# Mutating a nanobody against a dodecin domain protein

The starting design is a 118-residue nanobody (VHH) modelled against a dodecin domain-containing protein from Hymenobacter. Every structure and outcome here is computed, and none is measured.

Target: MSTIKKVIEVLASSDKSFEDALQRALTEASTTVQGIKSIYIKDQSCRVRDNKIVEYRITAKISFEVMHRWEPTHAVSPAAAEAPHPSGSATSPENGGGYSG

Starting nanobody: QVQLQESGGGLVQAGGSLRLSCAASGTTSRIIIMGWYRQAPGKEREFVATILRSGSANYADSVKGRFTISRDNAKNTVYLQMNSLKPEDTAVYYCAVLGFSKDAEMYWGQGTQVTVSS

The two are predicted to dock like this:
């Protein structure tokens, strides 16, 4: 019994408070995805004008469960990336060496 | 560890009113947002309304002017006053809370049935 979770990143703002910005982020996500599980507040910042805060901004990562446990046509992860390596992708150190991707 | 208990659902005639209640209990020291969602047969769950501790509320366009969300911070209870009910408001209504325990998590109630008949 496995569950696939997806994450979306949302920027939201409010002229009232960070909590209001978070409320707006939740509202927007609620129209787009089902099964919201958690919200991680990645960043918070303010825009200032004339020595007053005029905008409260958040970047939030919203996690949700996929209603279909697996959907090959739409919910496929990004192409599987090879593990990163510190060395180059050359296959041979000799002069006649090609390269590989 | 938040437990949610909805009440107030039932059968009502079109044009009527209902008031839903949802009490949050357990470890509730960091309840940020309380709200209501609904799911009609054959449809996805949709946002209805949310409210902050300050009383600031957001509503779905389909319920503005007819529904009023409120909360009692002392009782950790959220209410949904539903007026001018229509058959399309028929759904299971879910209480939802965004609360911080270890991370900010969404907690969902079991749902309460609202049926609007003509």
């Amino acid at each position: 019994m496995s569950t696939i979770k997806k994450v979306i990143e949302v920027l939201a703002s409010s002229d009232k408070s960070f909590e209001d910005a978070l409320q707006r982020a939740l509202t927007e996500a609620s129209t787009t995805v089902q099964g919201i599980k958690s919200i991680y507040i990645k960043d918070q910042s303010c825009r200032v004008r004339d020595n007053k805060i005029v905008e409260y901004r958040i970047t939030a990562k919203i996690s949700f469960e996929v209603m279909h446990r697996w959907e090959p046509t739409h919910a496929v992860s990004p192409a599987a990336a090879e593990a990163p390596h510190p060395s180059g992708s050359a296959t041979s150190p000799e002069n006649g060496g090609g390269y590989s991707g | 560890q938040v437990q949610l208990q909805e009440s107030g659902g039932g059968l009502v005639q079109a044009g009527g009113s209902l008031r839903l209640s949802c009490a949050a209990s357990g470890t509730t020291s960091r309840i940020i947002i309380m709200g209501w969602y609904r799911q009609a047969p054959g449809k996805e769950r949709e946002f209805v309304a949310t409210i902050l501790r300050s009383g600031s509320a957001n509503y779905a366009d389909s319920v503005k002017g007819r529904f009023t969300i409120s909360r009692d911070n002392a009782k950790n209870t959220v209410y949904l006053q539903m007026n001018s009910l229509k058959p399309e408001d028929t759904a299971v209504y879910y209480c939802a809370v965004l609360g911080f325990s270890k991370d900010a998590e969404m907690y969902w109630g079991q749902g309460t049935q609202v049926t609007v008949s003509s």

Numbering runs sequentially along each chain, not by an antibody scheme.

The nanobody covers a target helix and a neighbouring strand. Its CDR1 and CDR2 loops meet the helix around Glu19, Leu22 and Gln23, while framework residues reach target Thr27, Ser30 and Gln34. In CDR3, Ala104 and Met106 form backbone hydrogen bonds with Ile39 and Lys37 of the target strand.

All mutations are in the nanobody. Each mutant is built from the running best, initially the starting design, and compared with it.

## Ile32Val/Asn58Arg

What happens with a smaller CDR1 residue and a positive charge in CDR2?

Prediction: The mutant ranks higher and becomes the running best. Asn58 simply rested against target Gln23. Arg58 hydrogen-bonds to it, reaches target Arg24 and Thr27, and forms a salt bridge with Asp20, which may outweigh repulsion from Arg24. Val32 keeps target Glu19 but loses Leu22, which the nanobody's Phe100 now touches. Neither mutation is tested alone.

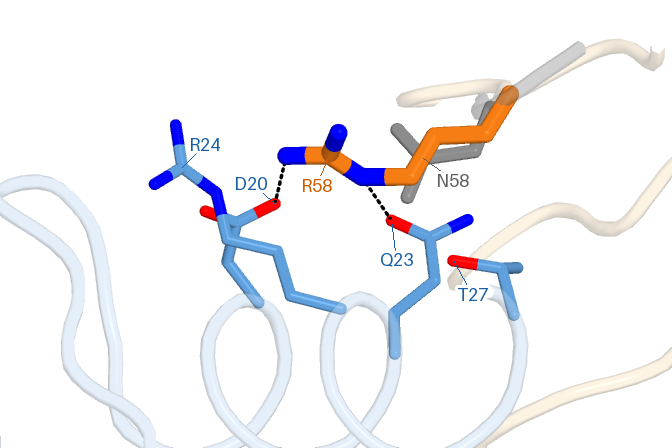
Asn58Arg, with the old side chain gray, the new one orange, and target Asp20, Gln23, Arg24 and Thr27 blue. Throughout, dashed lines are the polar contacts of just the one model drawn; the text goes by what most predictions agree on, which may be fewer bonds.

## Thr50Tyr/Phe100Tyr

How do tyrosines fare in CDR2 and CDR3?

Prediction: Computed binding goes down sharply, and no reliable pose emerges. Thr50 hydrogen-bonded to target Gln23, while Phe100 lay against target Phe18, Leu22, Ile41 and Gln44. A ring replacing the small threonine may crowd the helix.

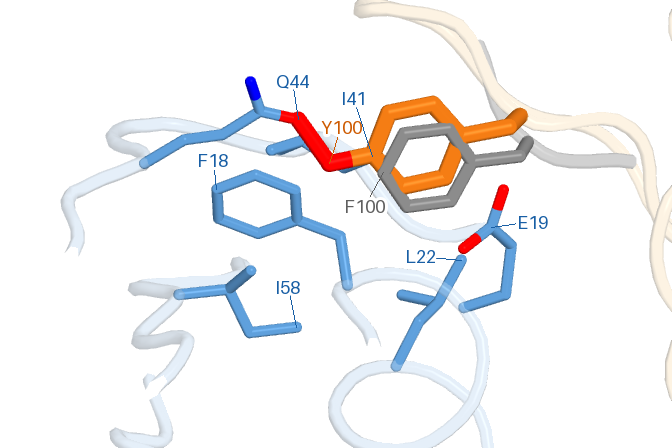
Phe100Tyr with target Phe18, Glu19, Leu22, Ile41, Gln44 and Ile58.

## Phe100Arg/Ser101Gly

What if CDR3 trades a ring for a charge and gains a glycine?

Prediction: Computed binding goes up, and both mutations carry forward. Arg100 gives up the phenylalanine's packing and finds no lasting partner. Gly101, like the serine, only grazes target Ile41, which the nanobody's Lys102 now contacts. These contacts do not readily explain the gain.

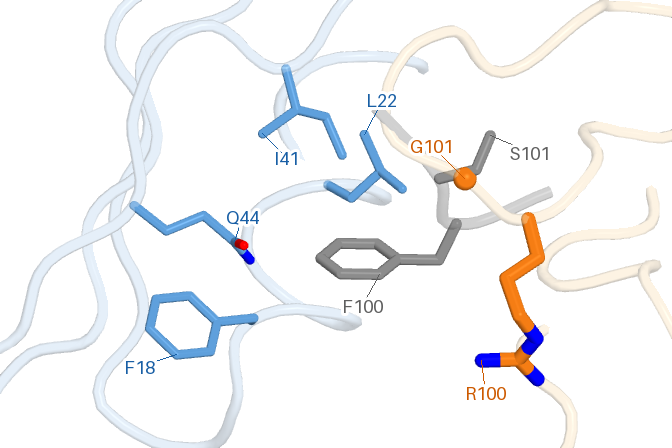
Phe100Arg/Ser101Gly with target Phe18, Leu22, Ile41 and Gln44.

## Ile51Phe/Met106Leu

Are these hydrophobic residues interchangeable?

Prediction: The mutant ranks far lower, with no dependable pose. Ile51 in CDR2 hardly met the target, whereas Met106 lay against target Leu26 and Lys37. Branched leucine may fit less well than flexible methionine, or Phe51 may disturb the nanobody itself.

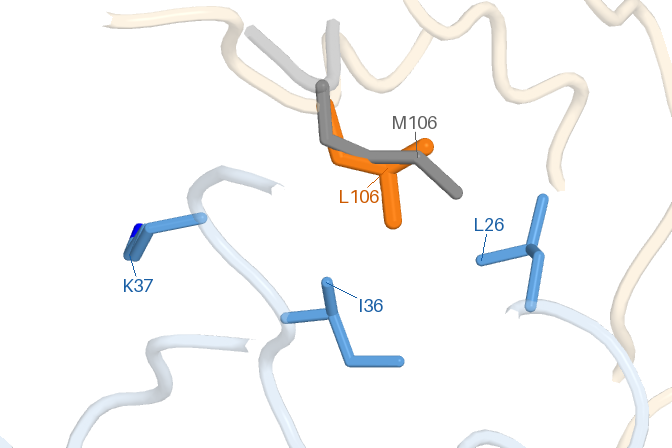
Met106Leu laid onto the earlier pose, with target Leu26, Ile36 and Lys37.

## Ala57Asn/Leu98Gly

What follows from a polar residue in CDR2 and a glycine in CDR3?

Prediction: This is expected to be a much weaker binder, and its placement is uncertain. Ala57 only brushed target Gln23, but Leu98 bridged target Leu22 and Ile39. Glycine probably leaves a gap between those hydrophobic side chains.

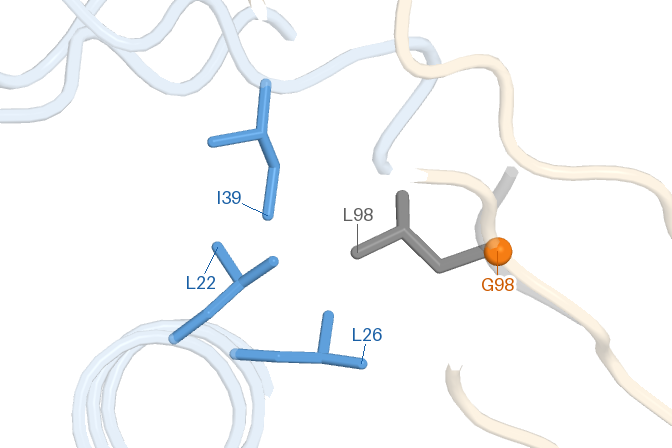
Leu98Gly laid onto the earlier pose, with target Leu22, Leu26 and Ile39.

## Ser56Ile/Ala104Tyr

What do larger side chains do in CDR2 and CDR3?

Prediction: The pair is expected to enhance affinity and joins the running best. Tyr104 keeps alanine's backbone bond to target Ile39 and covers target Leu22, Ile39 and Ile41, plausibly burying a hydrophobic patch. Ile56 exchanges a backbone-mediated bond with target Gln23 for packing against target Lys16. Elsewhere in the nanobody, Ile51 gains a backbone bond to that glutamine, and Lys102 leaves the strand.

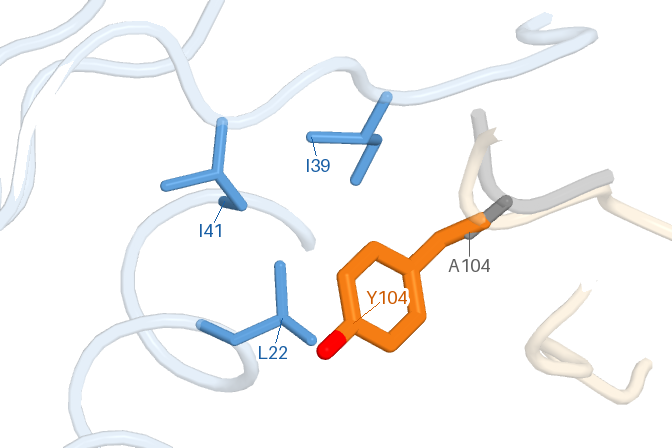
Ala104Tyr with target Leu22, Ile39 and Ile41, the old binder laid onto the new pose.

## Ile33Leu/Tyr104Gly

What comes of an isomer in CDR1 and glycine at 104?

Prediction: The mutant is far inferior by the score. Leu33 retains target Gln23 and Leu26 but loses Leu22. Gly104 retains the backbone bond to target Ile39 but none of the ring's packing. Both withdraw from target Leu22, a likely cause.

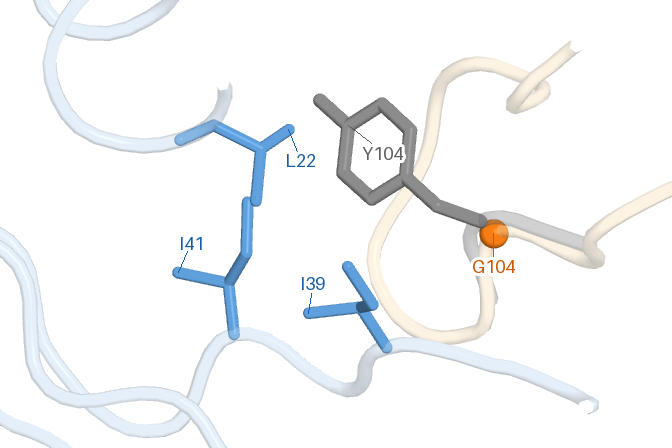
Tyr104Gly with target Leu22, Ile39 and Ile41.

## Leu98Pro/Tyr104Gln

How does CDR3 respond to proline and glutamine?

Prediction: Computed binding falls steeply, leaving no trustworthy pose. Both original residues covered target Leu22 and Ile39. Proline may distort the loop, and polar glutamine is probably a poor match for that surface.

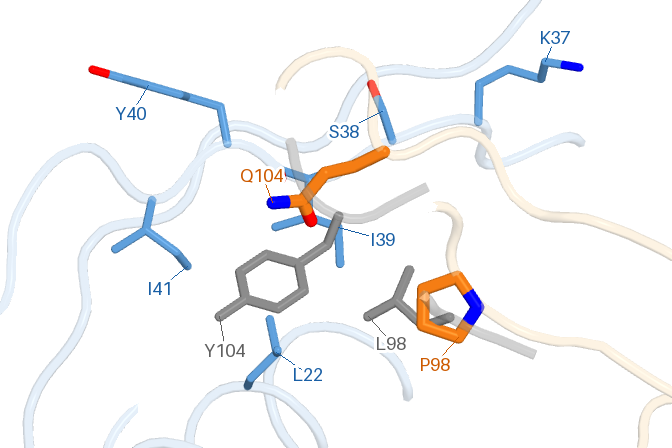
Leu98Pro/Tyr104Gln laid onto the earlier pose, with target Leu22 and Lys37 through Ile41.

## Ile33Phe/Ile56Met

Do a ring at 33 and a longer chain at 56 suit the helix?

Prediction: They are expected to reduce affinity greatly. Met56 keeps target Lys16 and adds Asp20, but Phe33 loses target Leu22, as Leu33 did. The nanobody's Thr50 also leaves target Thr27. Shape seems to matter more than bulk at 33.

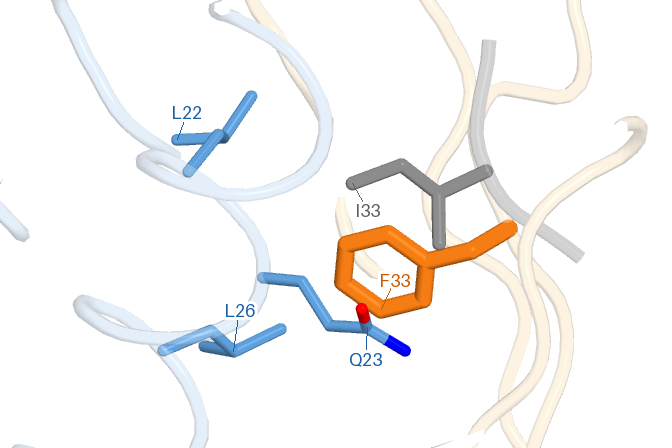
Ile33Phe with target Leu22, Gln23 and Leu26.

## Ile33Leu/Leu52Phe

What if leucine at 33 accompanies a CDR2 ring?

Prediction: The mutant ranks much lower and cannot be placed with confidence. Leu52 sat against target Glu19, Asp20 and Gln23, where a ring may not fit. Leu33 already featured in a large drop, so either mutation could be responsible.

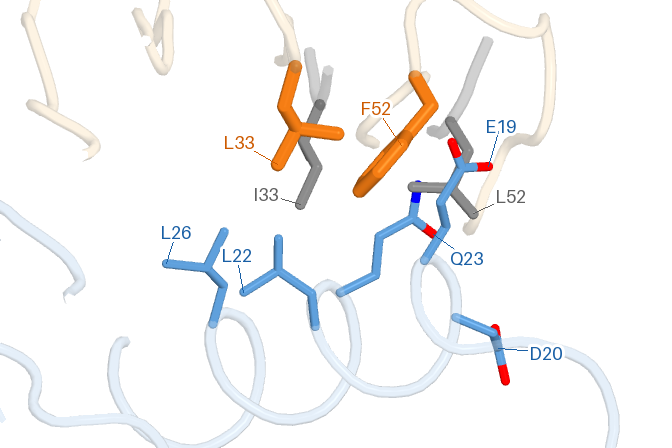
Ile33Leu/Leu52Phe with target Glu19, Asp20, Leu22, Gln23 and Leu26.

## Asp103Gly/Tyr104Lys

What happens when CDR3 becomes more positive beside the strand?

Prediction: A much weaker binder is expected, with no settled pose. Asp103 rested on target Tyr40, and glycine may loosen this stretch. Lysine would bring a charge to the hydrophobic patch that Tyr104 covered, which is probably costly.

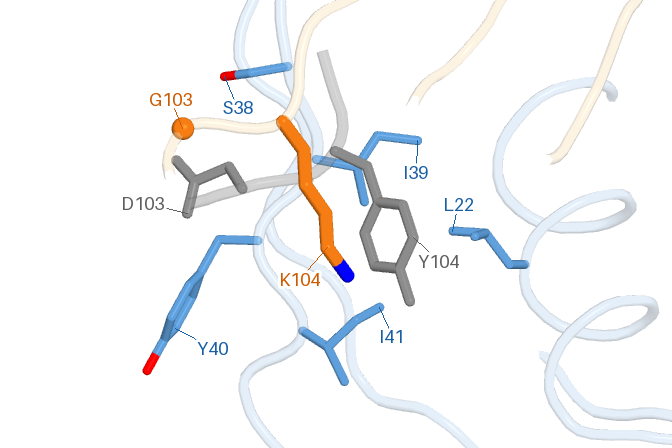
Asp103Gly/Tyr104Lys laid onto the earlier pose, with target Leu22 and Ser38 through Ile41.

## Leu98Ile/Asp103Phe

How do an isomer and an added ring fare in CDR3?

Prediction: Computed binding is about unchanged, so the running best stays. The pose shifts, and Ile98 meets target Leu26 instead of Leu22 and Ile39, still a hydrophobic partner. Phe103 rests on target Tyr40 as aspartate did, suggesting that this contact needs no charge.

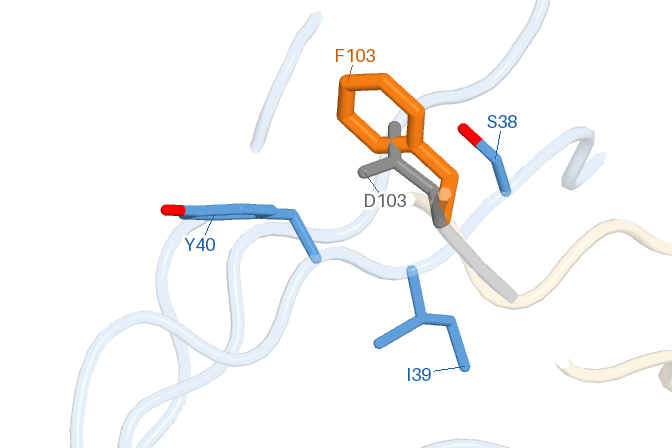
Asp103Phe with target Ser38, Ile39 and Tyr40.

## Thr50Ser/Met106Gln

What do more polar residues of similar size achieve?

Prediction: The mutant is markedly inferior by the score. In a shifted pose, Ser50 still hydrogen-bonds to target Gln23 but loses Thr27. Gln106 keeps the backbone bond to target Lys37 and touches Ile36, but loses packing on Leu26 and Lys37. These hydrogen bonds apparently cannot make up for lost nonpolar contact.

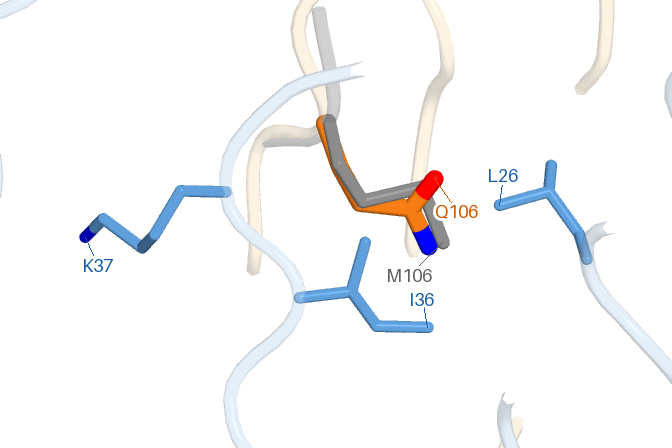
Met106Gln with target Leu26, Ile36 and Lys37, the old binder laid onto the new pose.

## Ile33Ala/Leu52Ile

What if 33 shrinks and the branch at 52 moves?

Prediction: Computed binding goes down. Ile52 preserves leucine's contacts with target Glu19, Asp20 and Gln23. Ala33 has no stable contact where isoleucine met target Leu22, Gln23 and Leu26, making it the likelier cause.

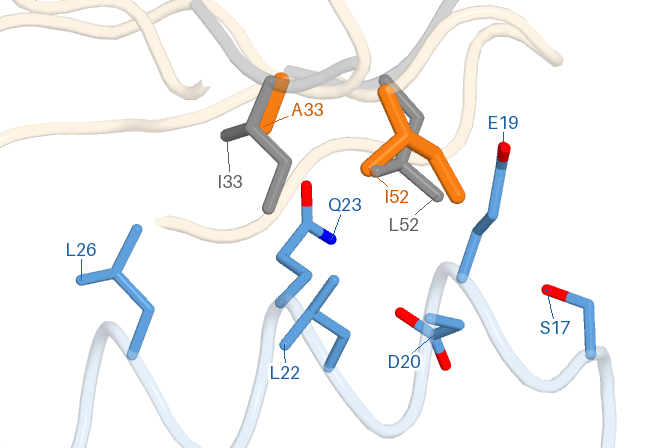
Ile33Ala/Leu52Ile with target Ser17, Glu19, Asp20, Leu22, Gln23 and Leu26.

## Leu52Ser/Leu98Gln

Can polar residues stand in for these leucines?

Prediction: They are expected to reduce affinity severely, and no clear pose results. Serine may be too short to cover the target helix, while glutamine would put an amide against hydrophobic target Leu22 and Ile39.

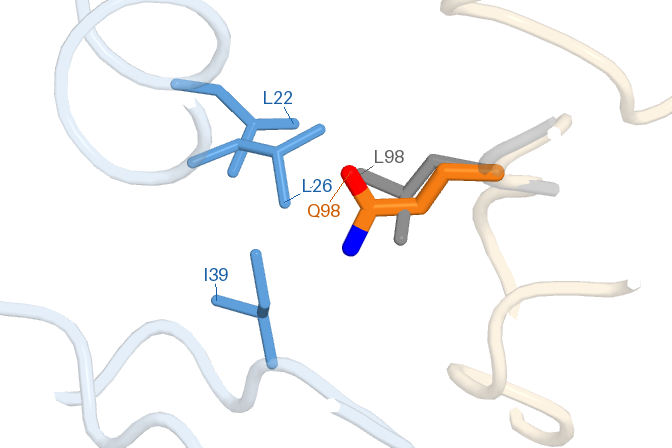
Leu98Gln laid onto the earlier pose, with target Leu22, Leu26 and Ile39.

## Asp103Asn/Tyr104Phe

Do the charge at 103 and the hydroxyl at 104 matter?

Prediction: The mutant ranks about level and is not adopted. Asn103 still meets target Tyr40, and Phe104 preserves the tyrosine's packing and backbone bond. The ring appears to be the useful part.

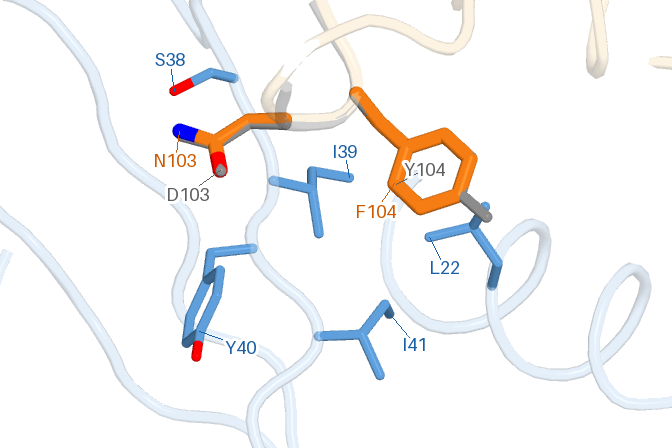
Asp103Asn/Tyr104Phe with target Leu22 and Ser38 through Ile41.

## Val32Ile/Leu52Tyr

What if isoleucine returns to 32 alongside tyrosine at 52?

Prediction: Computed binding drops heavily, and the pose is unresolved. Both positions touched target Glu19. The starting design accommodated Ile32, so suspicion falls on Tyr52, whose ring may crowd the helix.

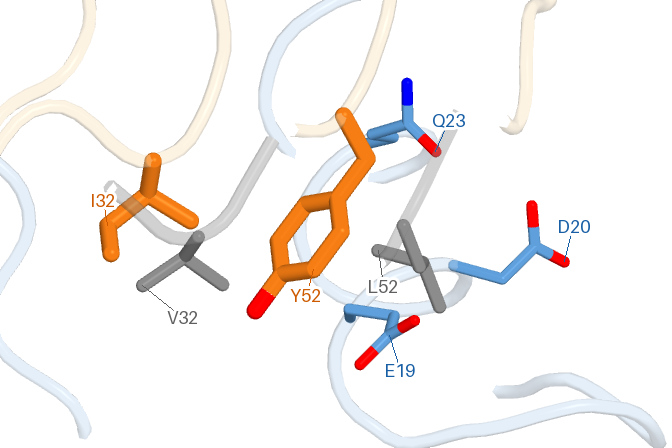
Val32Ile/Leu52Tyr with target Glu19, Asp20 and Gln23.

## Ile56Leu/Ala57Pro

How does CDR2 take an isomer and a proline?

Prediction: Expected affinity stays about the same, and the running best stands. Leu56 keeps target Lys16 and adds Asp20, while Pro57, like alanine, only skims target Gln23. This edge of the interface seems tolerant.

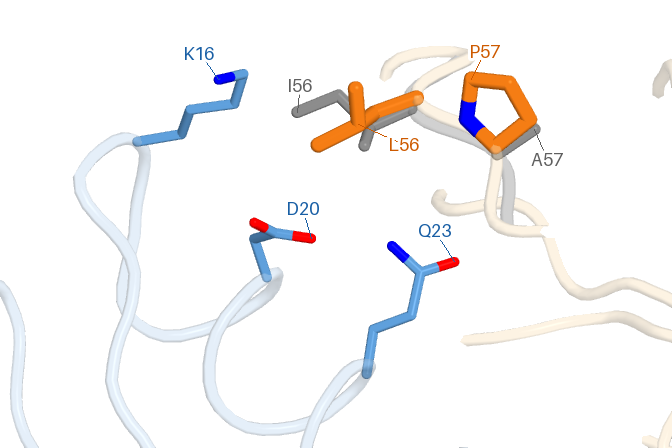
Ile56Leu/Ala57Pro with target Lys16, Asp20 and Gln23.

## The final design

The overall best carries Ile32Val/Ser56Ile/Asn58Arg/Phe100Arg/Ser101Gly/Ala104Tyr. It ranks far higher than the start, and its interface is predicted with confidence.

Final nanobody: QVQLQESGGGLVQAGGSLRLSCAASGTTSRIVIMGWYRQAPGKEREFVATILRSGIARYADSVKGRFTISRDNAKNTVYLQMNSLKPEDTAVYYCAVLGRGKDYEMYWGQGTQVTVSS

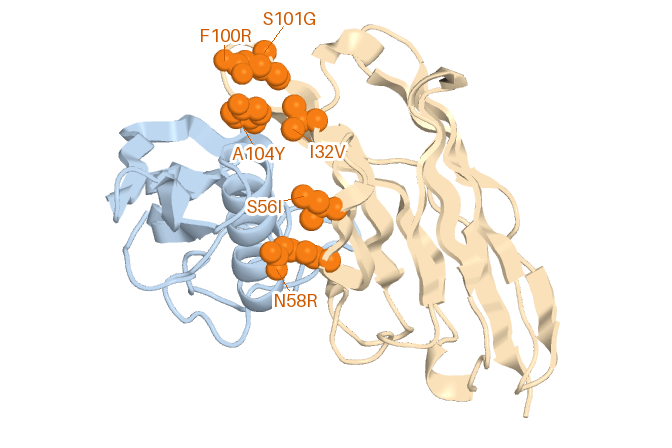
The final complex, with the target pale blue, the binder pale orange, and side chains that differ from the start as orange spheres.

## What this target wants

Because mutations came in pairs, preferences at single positions are inferences.

The predictions favor hydrophobic cover for target Leu22, Leu26, Ile39 and Ile41. On the nanobody, that means isoleucine at 33, leucine or isoleucine at 98, tyrosine or phenylalanine at 104, and methionine at 106. Positions 104 and 106 also pair their backbones with the target strand.

Along the target helix, they favor nanobody Thr50 hydrogen-bonding to Gln23, a branched aliphatic residue at 52, and Arg58 within reach of Asp20. Nanobody positions 56, 57 and 103 allow some variety, and 100 needs no ring.

They disfavor rings at 33, 50 and 52, glycine or polar replacements at 98 and 104, and changes to Ile33 or Met106, even conservative ones.